User: The target is acyl carrier protein from Lactobacillaceae.

Target sequence: MTNEEIFNKVQAILMDQFDLESNEVQLTTNFENDMEVDSLDLFEVLNKVEEEFDIELEVAEDIASVQDLVNKIQEQLSAK

Starting nanobody: EVKLVESGGGLVQPGGSLRLSCAASGRLSDFSRLGWYRQTPGKQRDLVAGIAGESFIAYGDSVKGRFTISRDNTKNTVYLQMNSLKPEDTAVYYCAARPSLDSGLEREWYWGQGTQVTVSS

Co-folded model of the target and the binder:
Amino acid sequence: MTNEEIFNKVQAILMDQFDLESNEVQLTTNFENDMEVDSLDLFEVLNKVEEEFDIELEVAEDIASVQDLVNKIQEQLSAK
Amino acid sequence: EVKLVESGGGLVQPGGSLRLSCAASGRLSDFSRLGWYRQTPGKQRDLVAGIAGESFIAYGDSVKGRFTISRDNTKNTVYLQMNSLKPEDTAVYYCAARPSLDSGLEREWYWGQGTQVTVSS
């Protein structure tokens, strides 16, 4: 799965979860600073991502930006 | 087949406390995601508190500081300690769990049947 395909799916999840437009979700977007996402919001997003990609993320590690999340997803897909 | 059974709900006055328990029929250590959800009539289930892996814990803003989620793998039980209860906390509370990737279980959310919590003066 390409990096762009991963990003597109993540973008769709975030847009739906937080009622955002596509221009509000970019790779550089920061969850806490740009989206005001709290830990429960992030927990829900991670659950949806794990269902979408059939992976298990290490949520104890810091995931600050959309790019960080995409990278984690790619790492887990490669480990499958 | 994994079965989750909630208990500990009931009627309590505002300011009171309840401790919910969720007993798992299998090994709780087979689950990497644990959570408590609640639902009022006509609304969707809302996540209240969750555990991911060994140490990541998240709470909704409305319950942070009042509710505590924990797990006891030796008893295969997840707990929700609810303090300083408010009428707005009235709901059916559901325990939910999703298996870790390496567990051998189907990778889906498993749900209990729910336990009613009513906070009324």

All structures and binding effects here are computed predictions, not measurements.

The first step is I51F, at a CDR2 residue that only grazes target F43. What happens?

Expert: Predicted affinity is lower, so the starting design remains the incumbent. The variant has no reliable pose, leaving no contacts to explain the loss. The ring may fit poorly within the nanobody itself.

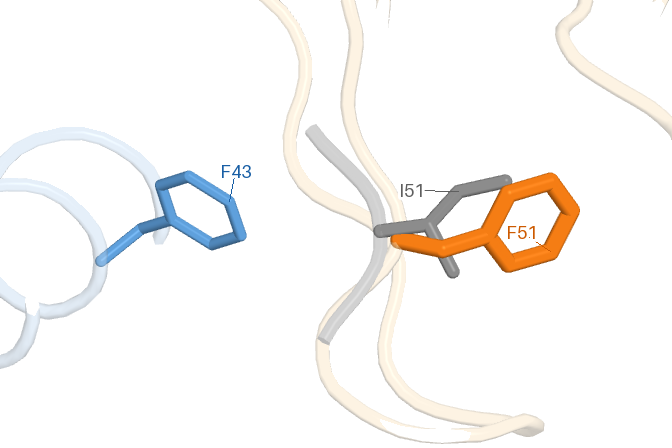
I51F is shown with the old side chain in gray, the new one in orange and target F43 in blue. Dashes in these pictures mark polar contacts in a single prediction; the text counts only contacts that most of the models share.

User: Next come G50T, I51A and S55M in CDR2. G50 and I51 brush target F43, and S55 brushes target A60.

Expert: This is a predicted loss. The binding arrangement becomes uncertain, and no single change can be blamed.

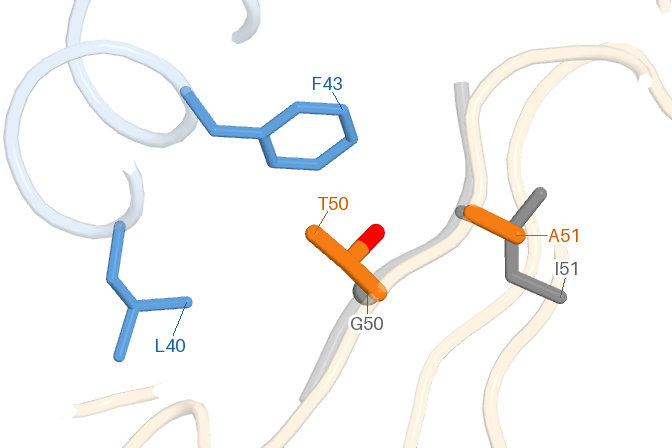
G50T and I51A appear with target L40 and F43.

User: What about I51V, A52R and R107V? I51 grazes target F43, and A52 rests against target F43 and V59. In CDR3, R107 forms salt bridges with target D54 and E56 and hydrogen-bonds to the I55 backbone.

Expert: Predicted binding is about unchanged, and the incumbent stays. Binder R52 packs against target F43 and L46, hydrogen-bonds to N47 and the L57 backbone, and pairs with E50. Binder V51 still grazes target F43, while V107 only skims target D54. Gains at 52 may offset losses at 107.

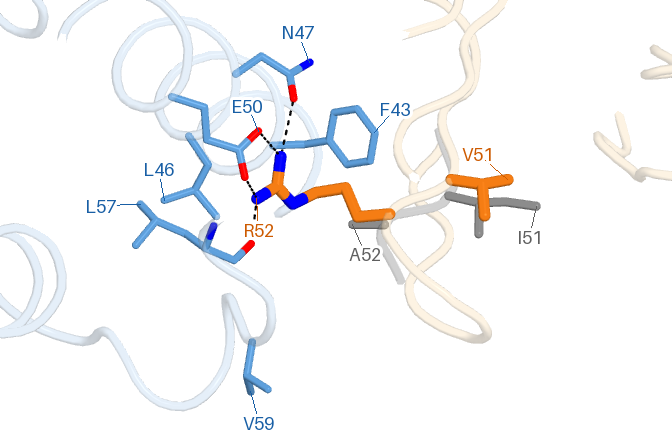
A52R and I51V are shown with target F43, L46, N47, E50 and L57.

User: And G50A, I51F and R98K? G50 and I51 lightly contact target F43. CDR3's R98 pairs with target E50 and E51 and hydrogen-bonds to the N47 backbone.

Expert: The variant ranks lower and cannot be placed reliably. Lysine keeps the charge without arginine's broad hydrogen-bonding group, but I51F alone already gives a predicted loss, so R98K's role is unclear.

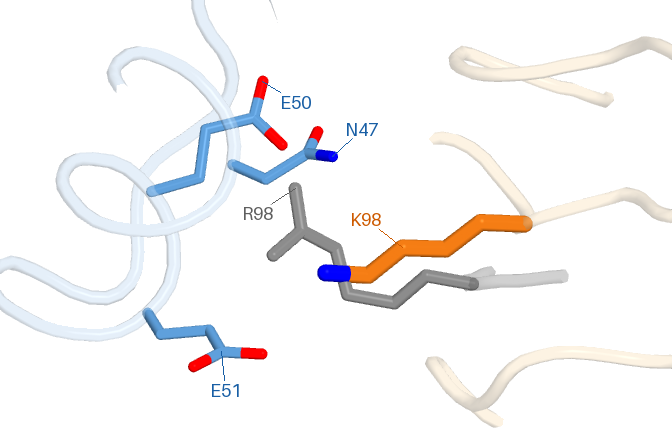
R98K appears with target N47, E50 and E51.

User: How about R33A, G50L and L101H? CDR1's R33 pairs with target E50 and bonds to the L57 backbone. G50 skims target F43, and in CDR3 the L101 backbone hydrogen-bonds to target E56.

Expert: Predicted binding is greatly reduced, with no dependable pose. Alanine cannot supply arginine's polar contacts, and leucine at 50 may crowd target F43.

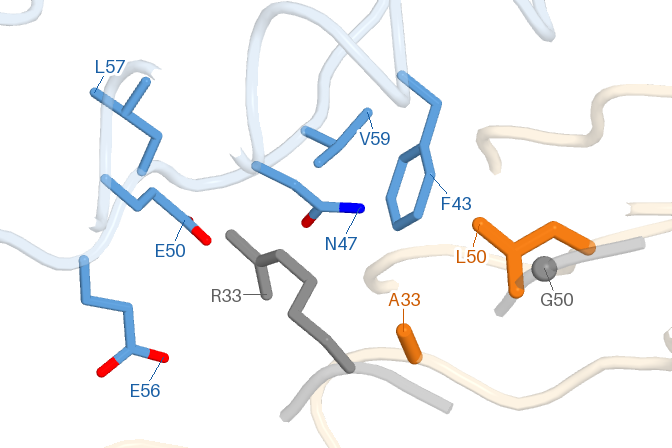
R33A and G50L are shown with target F43, E50 and L57.

User: What do I51Y, A52Y and R98L do? I51 brushes target F43, A52 lies against target F43 and V59, and R98 engages target N47, E50 and E51.

Expert: They bring a predicted loss and an uncertain pose. The tyrosines may overfill CDR2, while leucine cannot pair with the target's glutamates.

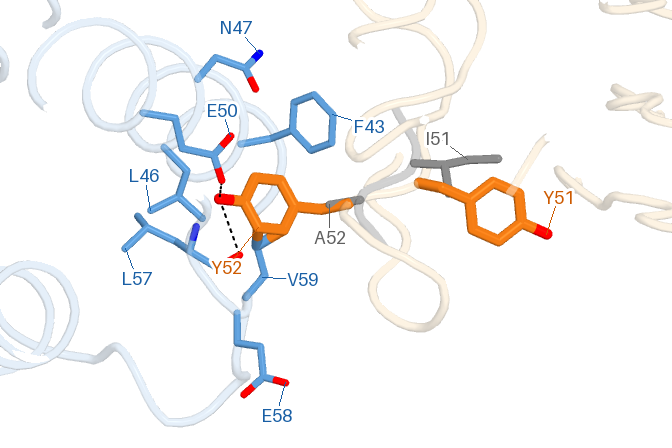
A52Y and I51Y appear with target F43, L46 and V59.

User: The next step is L34F alone, in CDR1. L34 has only marginal contact with target F43.

Expert: Predicted affinity is higher, making this the incumbent. Binder F34 still hardly reaches the target. However, binder R33 gains packing against target E50, F56 against target L46, and A58 against target F43, while R98 loses its bond to the target N47 backbone. The benefit is probably indirect, with the larger side chain adjusting neighboring loops.

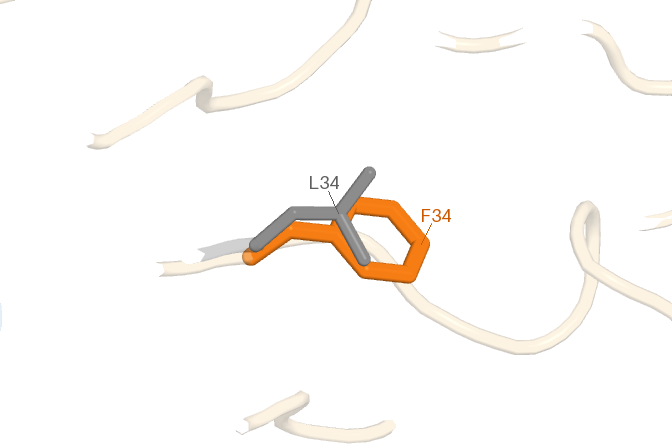
L34F is shown with no target residue close enough to draw.

User: Now consider A52L, A58G and S103L. A52 meets target F43, CDR2's A58 sits against target S39, L40 and F43, and CDR3's S103 has no consistent target contact.

Expert: The predicted loss is large. Binder L52 reaches target F43, L46 and V59, but G58 only skims target S39 and L40, and L103 stays unengaged. Binder R33 also loses contact with target F43 and N47. Removing the methyl at 58 may loosen packing, or L52 may compete with R33 for space.

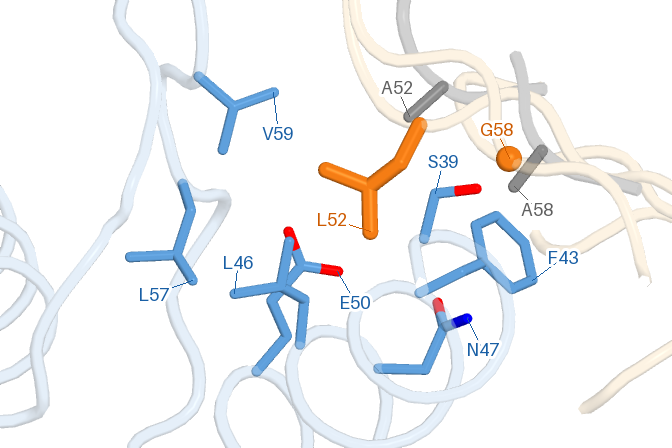
A52L and A58G appear with target S39, F43, L46 and V59.

User: What about R33N, A52L and R107M? R33 currently packs against target F43, L46 and E50, pairs with E50, and bonds to N47 and the L57 backbone. A52 contacts target F43, and R107 engages target D54 and the I55 backbone.

Expert: This ranks higher, and all three changes join L34F in the incumbent. Binder N33 hydrogen-bonds to target N47 and E50, L52 nestles against target F43, L46, N47 and E50, and M107 just brushes target D54. Binder F56 adds packing against target L42, and the Y59 backbone bonds to target S39. Since A52L also occurs in the preceding loss, context seems important: the shorter N33 may leave room for leucine, and A58 is retained.

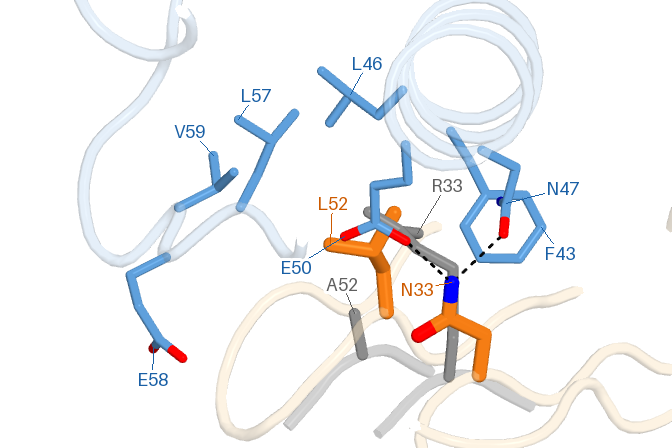
R33N and A52L are shown with target F43, L46, N47 and E50.

User: Next are G50W, F56W and R98T. G50 grazes target F43, CDR2's F56 covers target L42, F43, L46 and V59, and R98 engages target N47, E50 and E51.

Expert: Predicted affinity is far lower, and no trustworthy pose emerges. Tryptophan may be too bulky for position 50, and threonine removes a positive charge facing the target's glutamates.

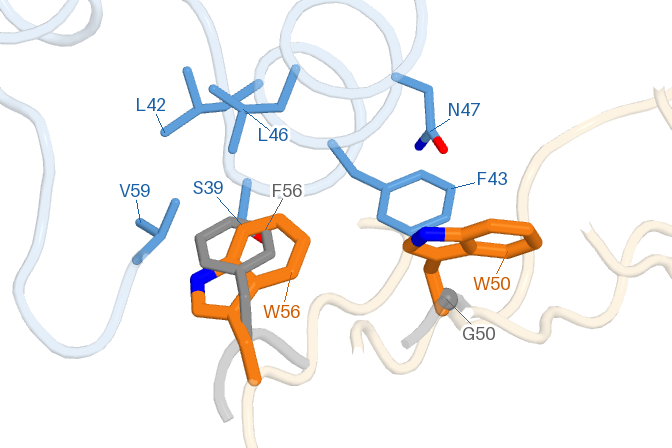
F56W and G50W, laid onto the earlier design's pose, appear with target L42, F43, L46 and V59.

User: And N33R, L52N and M107R? N33 bonds to target N47 and E50, L52 lies against target F43, L46, N47 and E50, and M107 skims target D54.

Expert: That gives a large predicted loss. The arginines restore salt bridges to target E50 and D54, but binder N52 packs only against target F43. Those bridges apparently cannot compensate for losing leucine's nonpolar coverage of the helix.

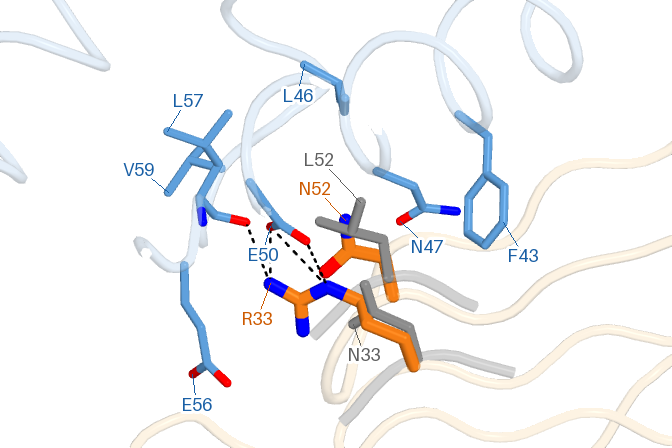
L52N and N33R are shown with target F43, L46, N47 and E50.

User: How do S32F, S55K and Y59W fare? CDR1's S32 brushes target E56. In CDR2, S55 hydrogen-bonds to the target V59 backbone, and Y59's backbone bonds to target S39.

Expert: The design ranks far lower. Binder F32 adds packing against target E50, E56 and L57, and W59 keeps the backbone bond, but K55 loses serine's bond. Binder L52 and R98 also lose contact with target N47. The added bulk may disturb the existing fit.

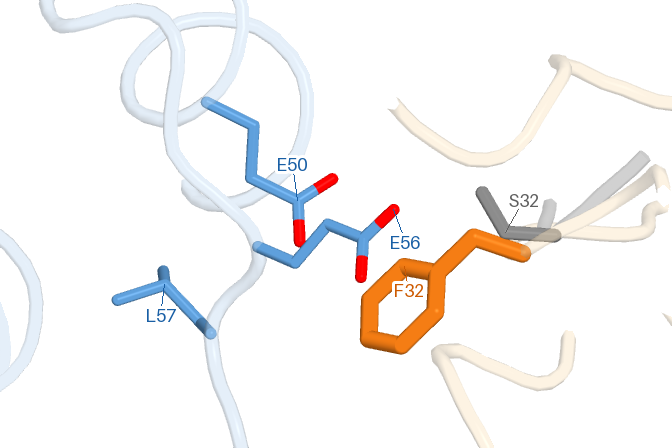
S32F appears with target E50, E56 and L57.

User: What about N33T, L52W and W109Y? N33 bonds to target N47 and E50, and L52 packs there and against target F43 and L46. CDR3's W109 rests on target N47 and hydrogen-bonds to E51.

Expert: Predicted binding is sharply reduced, and the pose is unresolved. Position 52 can accommodate leucine or flexible arginine, so a wide, rigid ring may be the problem, though nothing isolates it.

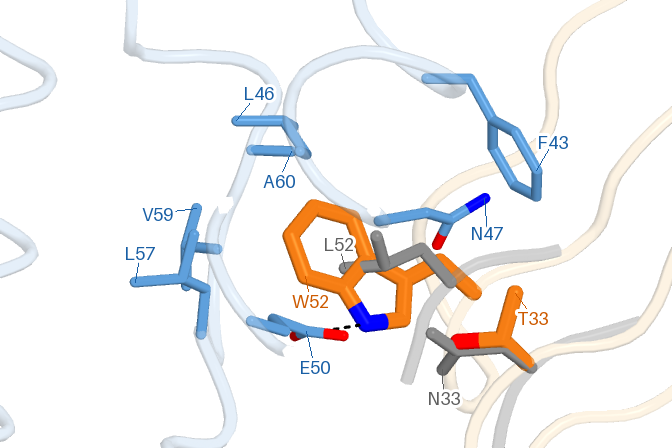
L52W and N33T are shown with target F43, L46, N47 and E50.

User: Then come S55W, R98H and W109Y. S55 bonds to the target V59 backbone, R98 engages target N47, E50 and E51, and W109 contacts target N47 and E51.

Expert: A large predicted loss follows. Binder W55 merely grazes target E58 and V59, H98 scarcely reaches target E51, and Y109 hydrogen-bonds to target N47. Histidine is shorter than arginine and mostly neutral, so the lost salt bridges plausibly contribute, along with serine's lost bond.

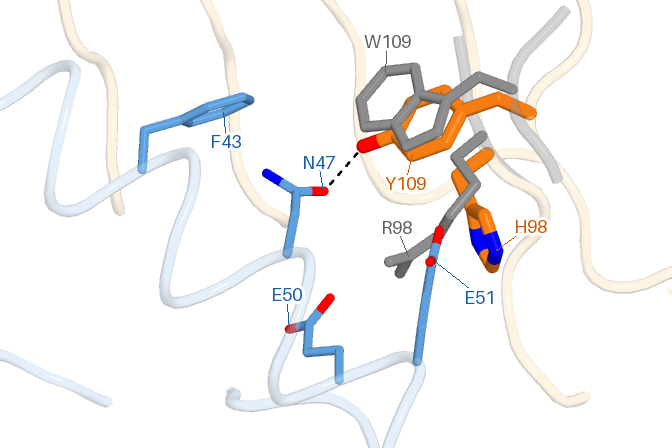
R98H and W109Y appear with target F43, N47, E50 and E51.

User: What does F56W do alone? F56 sits against target L42, F43, L46 and V59.

Expert: Predicted affinity is about the same, so the incumbent keeps F56. Tryptophan covers the same residues, while binder L52 loses packing against target N47. Either ring seems acceptable, which points to G50W, R98T or the combination in the earlier loss.

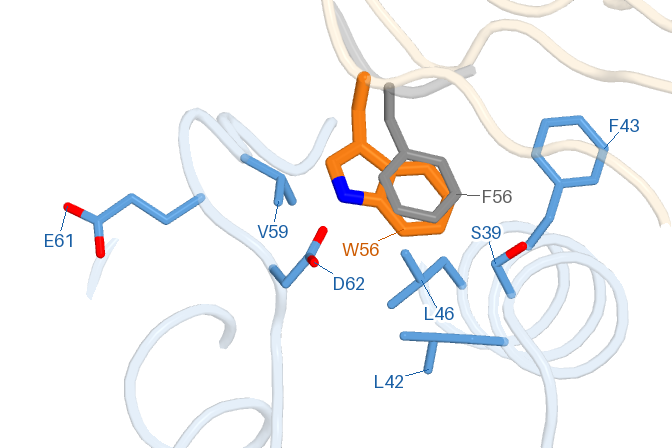
F56W is shown with target L42, F43, L46 and V59.

User: And E54S, S103V and M107F? Neither E54 in CDR2 nor S103 contacts the target consistently, and M107 brushes target D54.

Expert: Predicted binding is improved, and all three changes enter the incumbent. Binder F107 packs against target E51, while S54 and V103 remain unengaged. Binder R98 keeps its salt bridge to target E50 but loses its other contacts. The new packing may help, as may removing a negative charge near an acidic target, but their effects are not separated.

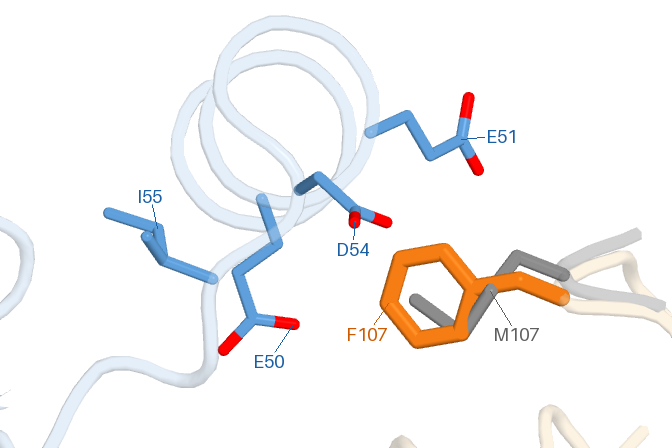
M107F appears with target E50, E51, D54 and I55.

User: How about I51T, S100G and L101K? I51 skims target F43, and CDR3's S100 skims target E56. L101 lies along target D54, I55 and E56, with its backbone bonded to E56.

Expert: This ranks lower, leaving the incumbent in place. Binder K101 retains those contacts and adds a salt bridge to target D54, but approaches positively charged target K80. Binder T51 and G100 remain marginal contacts. Repulsion, a floppier loop or weaker internal packing at 51 could outweigh the new bridge.

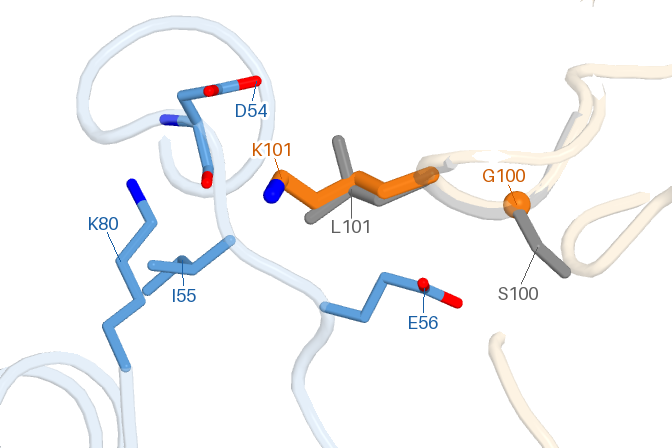
L101K and S100G are shown with target D54, I55, E56 and K80.

User: Which design ranks highest overall?

Expert: The incumbent carrying R33N, L34F, A52L, E54S, S103V and R107F ranks far higher than the start and has a confidently predicted interface.

Its sequence: EVKLVESGGGLVQPGGSLRLSCAASGRLSDFSNFGWYRQTPGKQRDLVAGILGSSFIAYGDSVKGRFTISRDNTKNTVYLQMNSLKPEDTAVYYCAARPSLDVGLEFEWYWGQGTQVTVSS

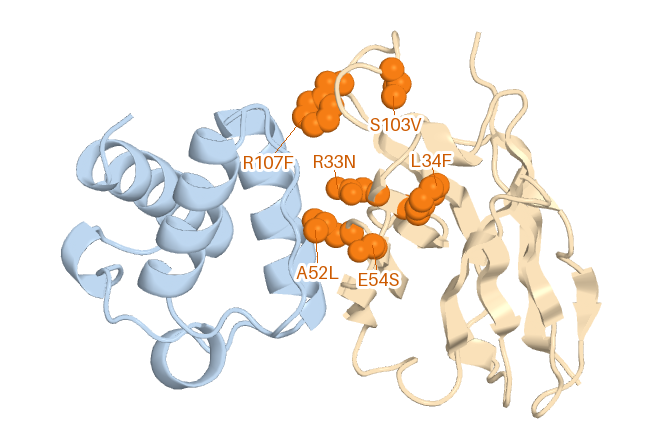
The whole final complex shows the target in pale blue, the binder in pale orange and side chains that differ from the start as orange spheres.

User: What does this target want from a binder?

Expert: The predictions favor nonpolar coverage of the helix around target F43, supplied by binder L47, L52, a small A58 and an aromatic residue at 56. Binder F34 seems to help indirectly and is the only predicted gain isolated to one change.

Around that patch, they favor well-placed polar groups: binder N33 bonding to target N47 and E50, S55 to the target V59 backbone, the Y59 backbone to target S39, and R98 pairing with target E50. Large nonpolar side chains extend the interface in CDR3, with L101 along target D54 to E56, F107 against target E51, and W109 against target N47 while bonding to E51.

The predictions argue against enlarging binder G50, placing aromatic rings at 51 or 52, or replacing S55 or R98, although most of that evidence comes from combined changes. They also discourage trading nonpolar packing for extra salt bridges, even against this acidic surface.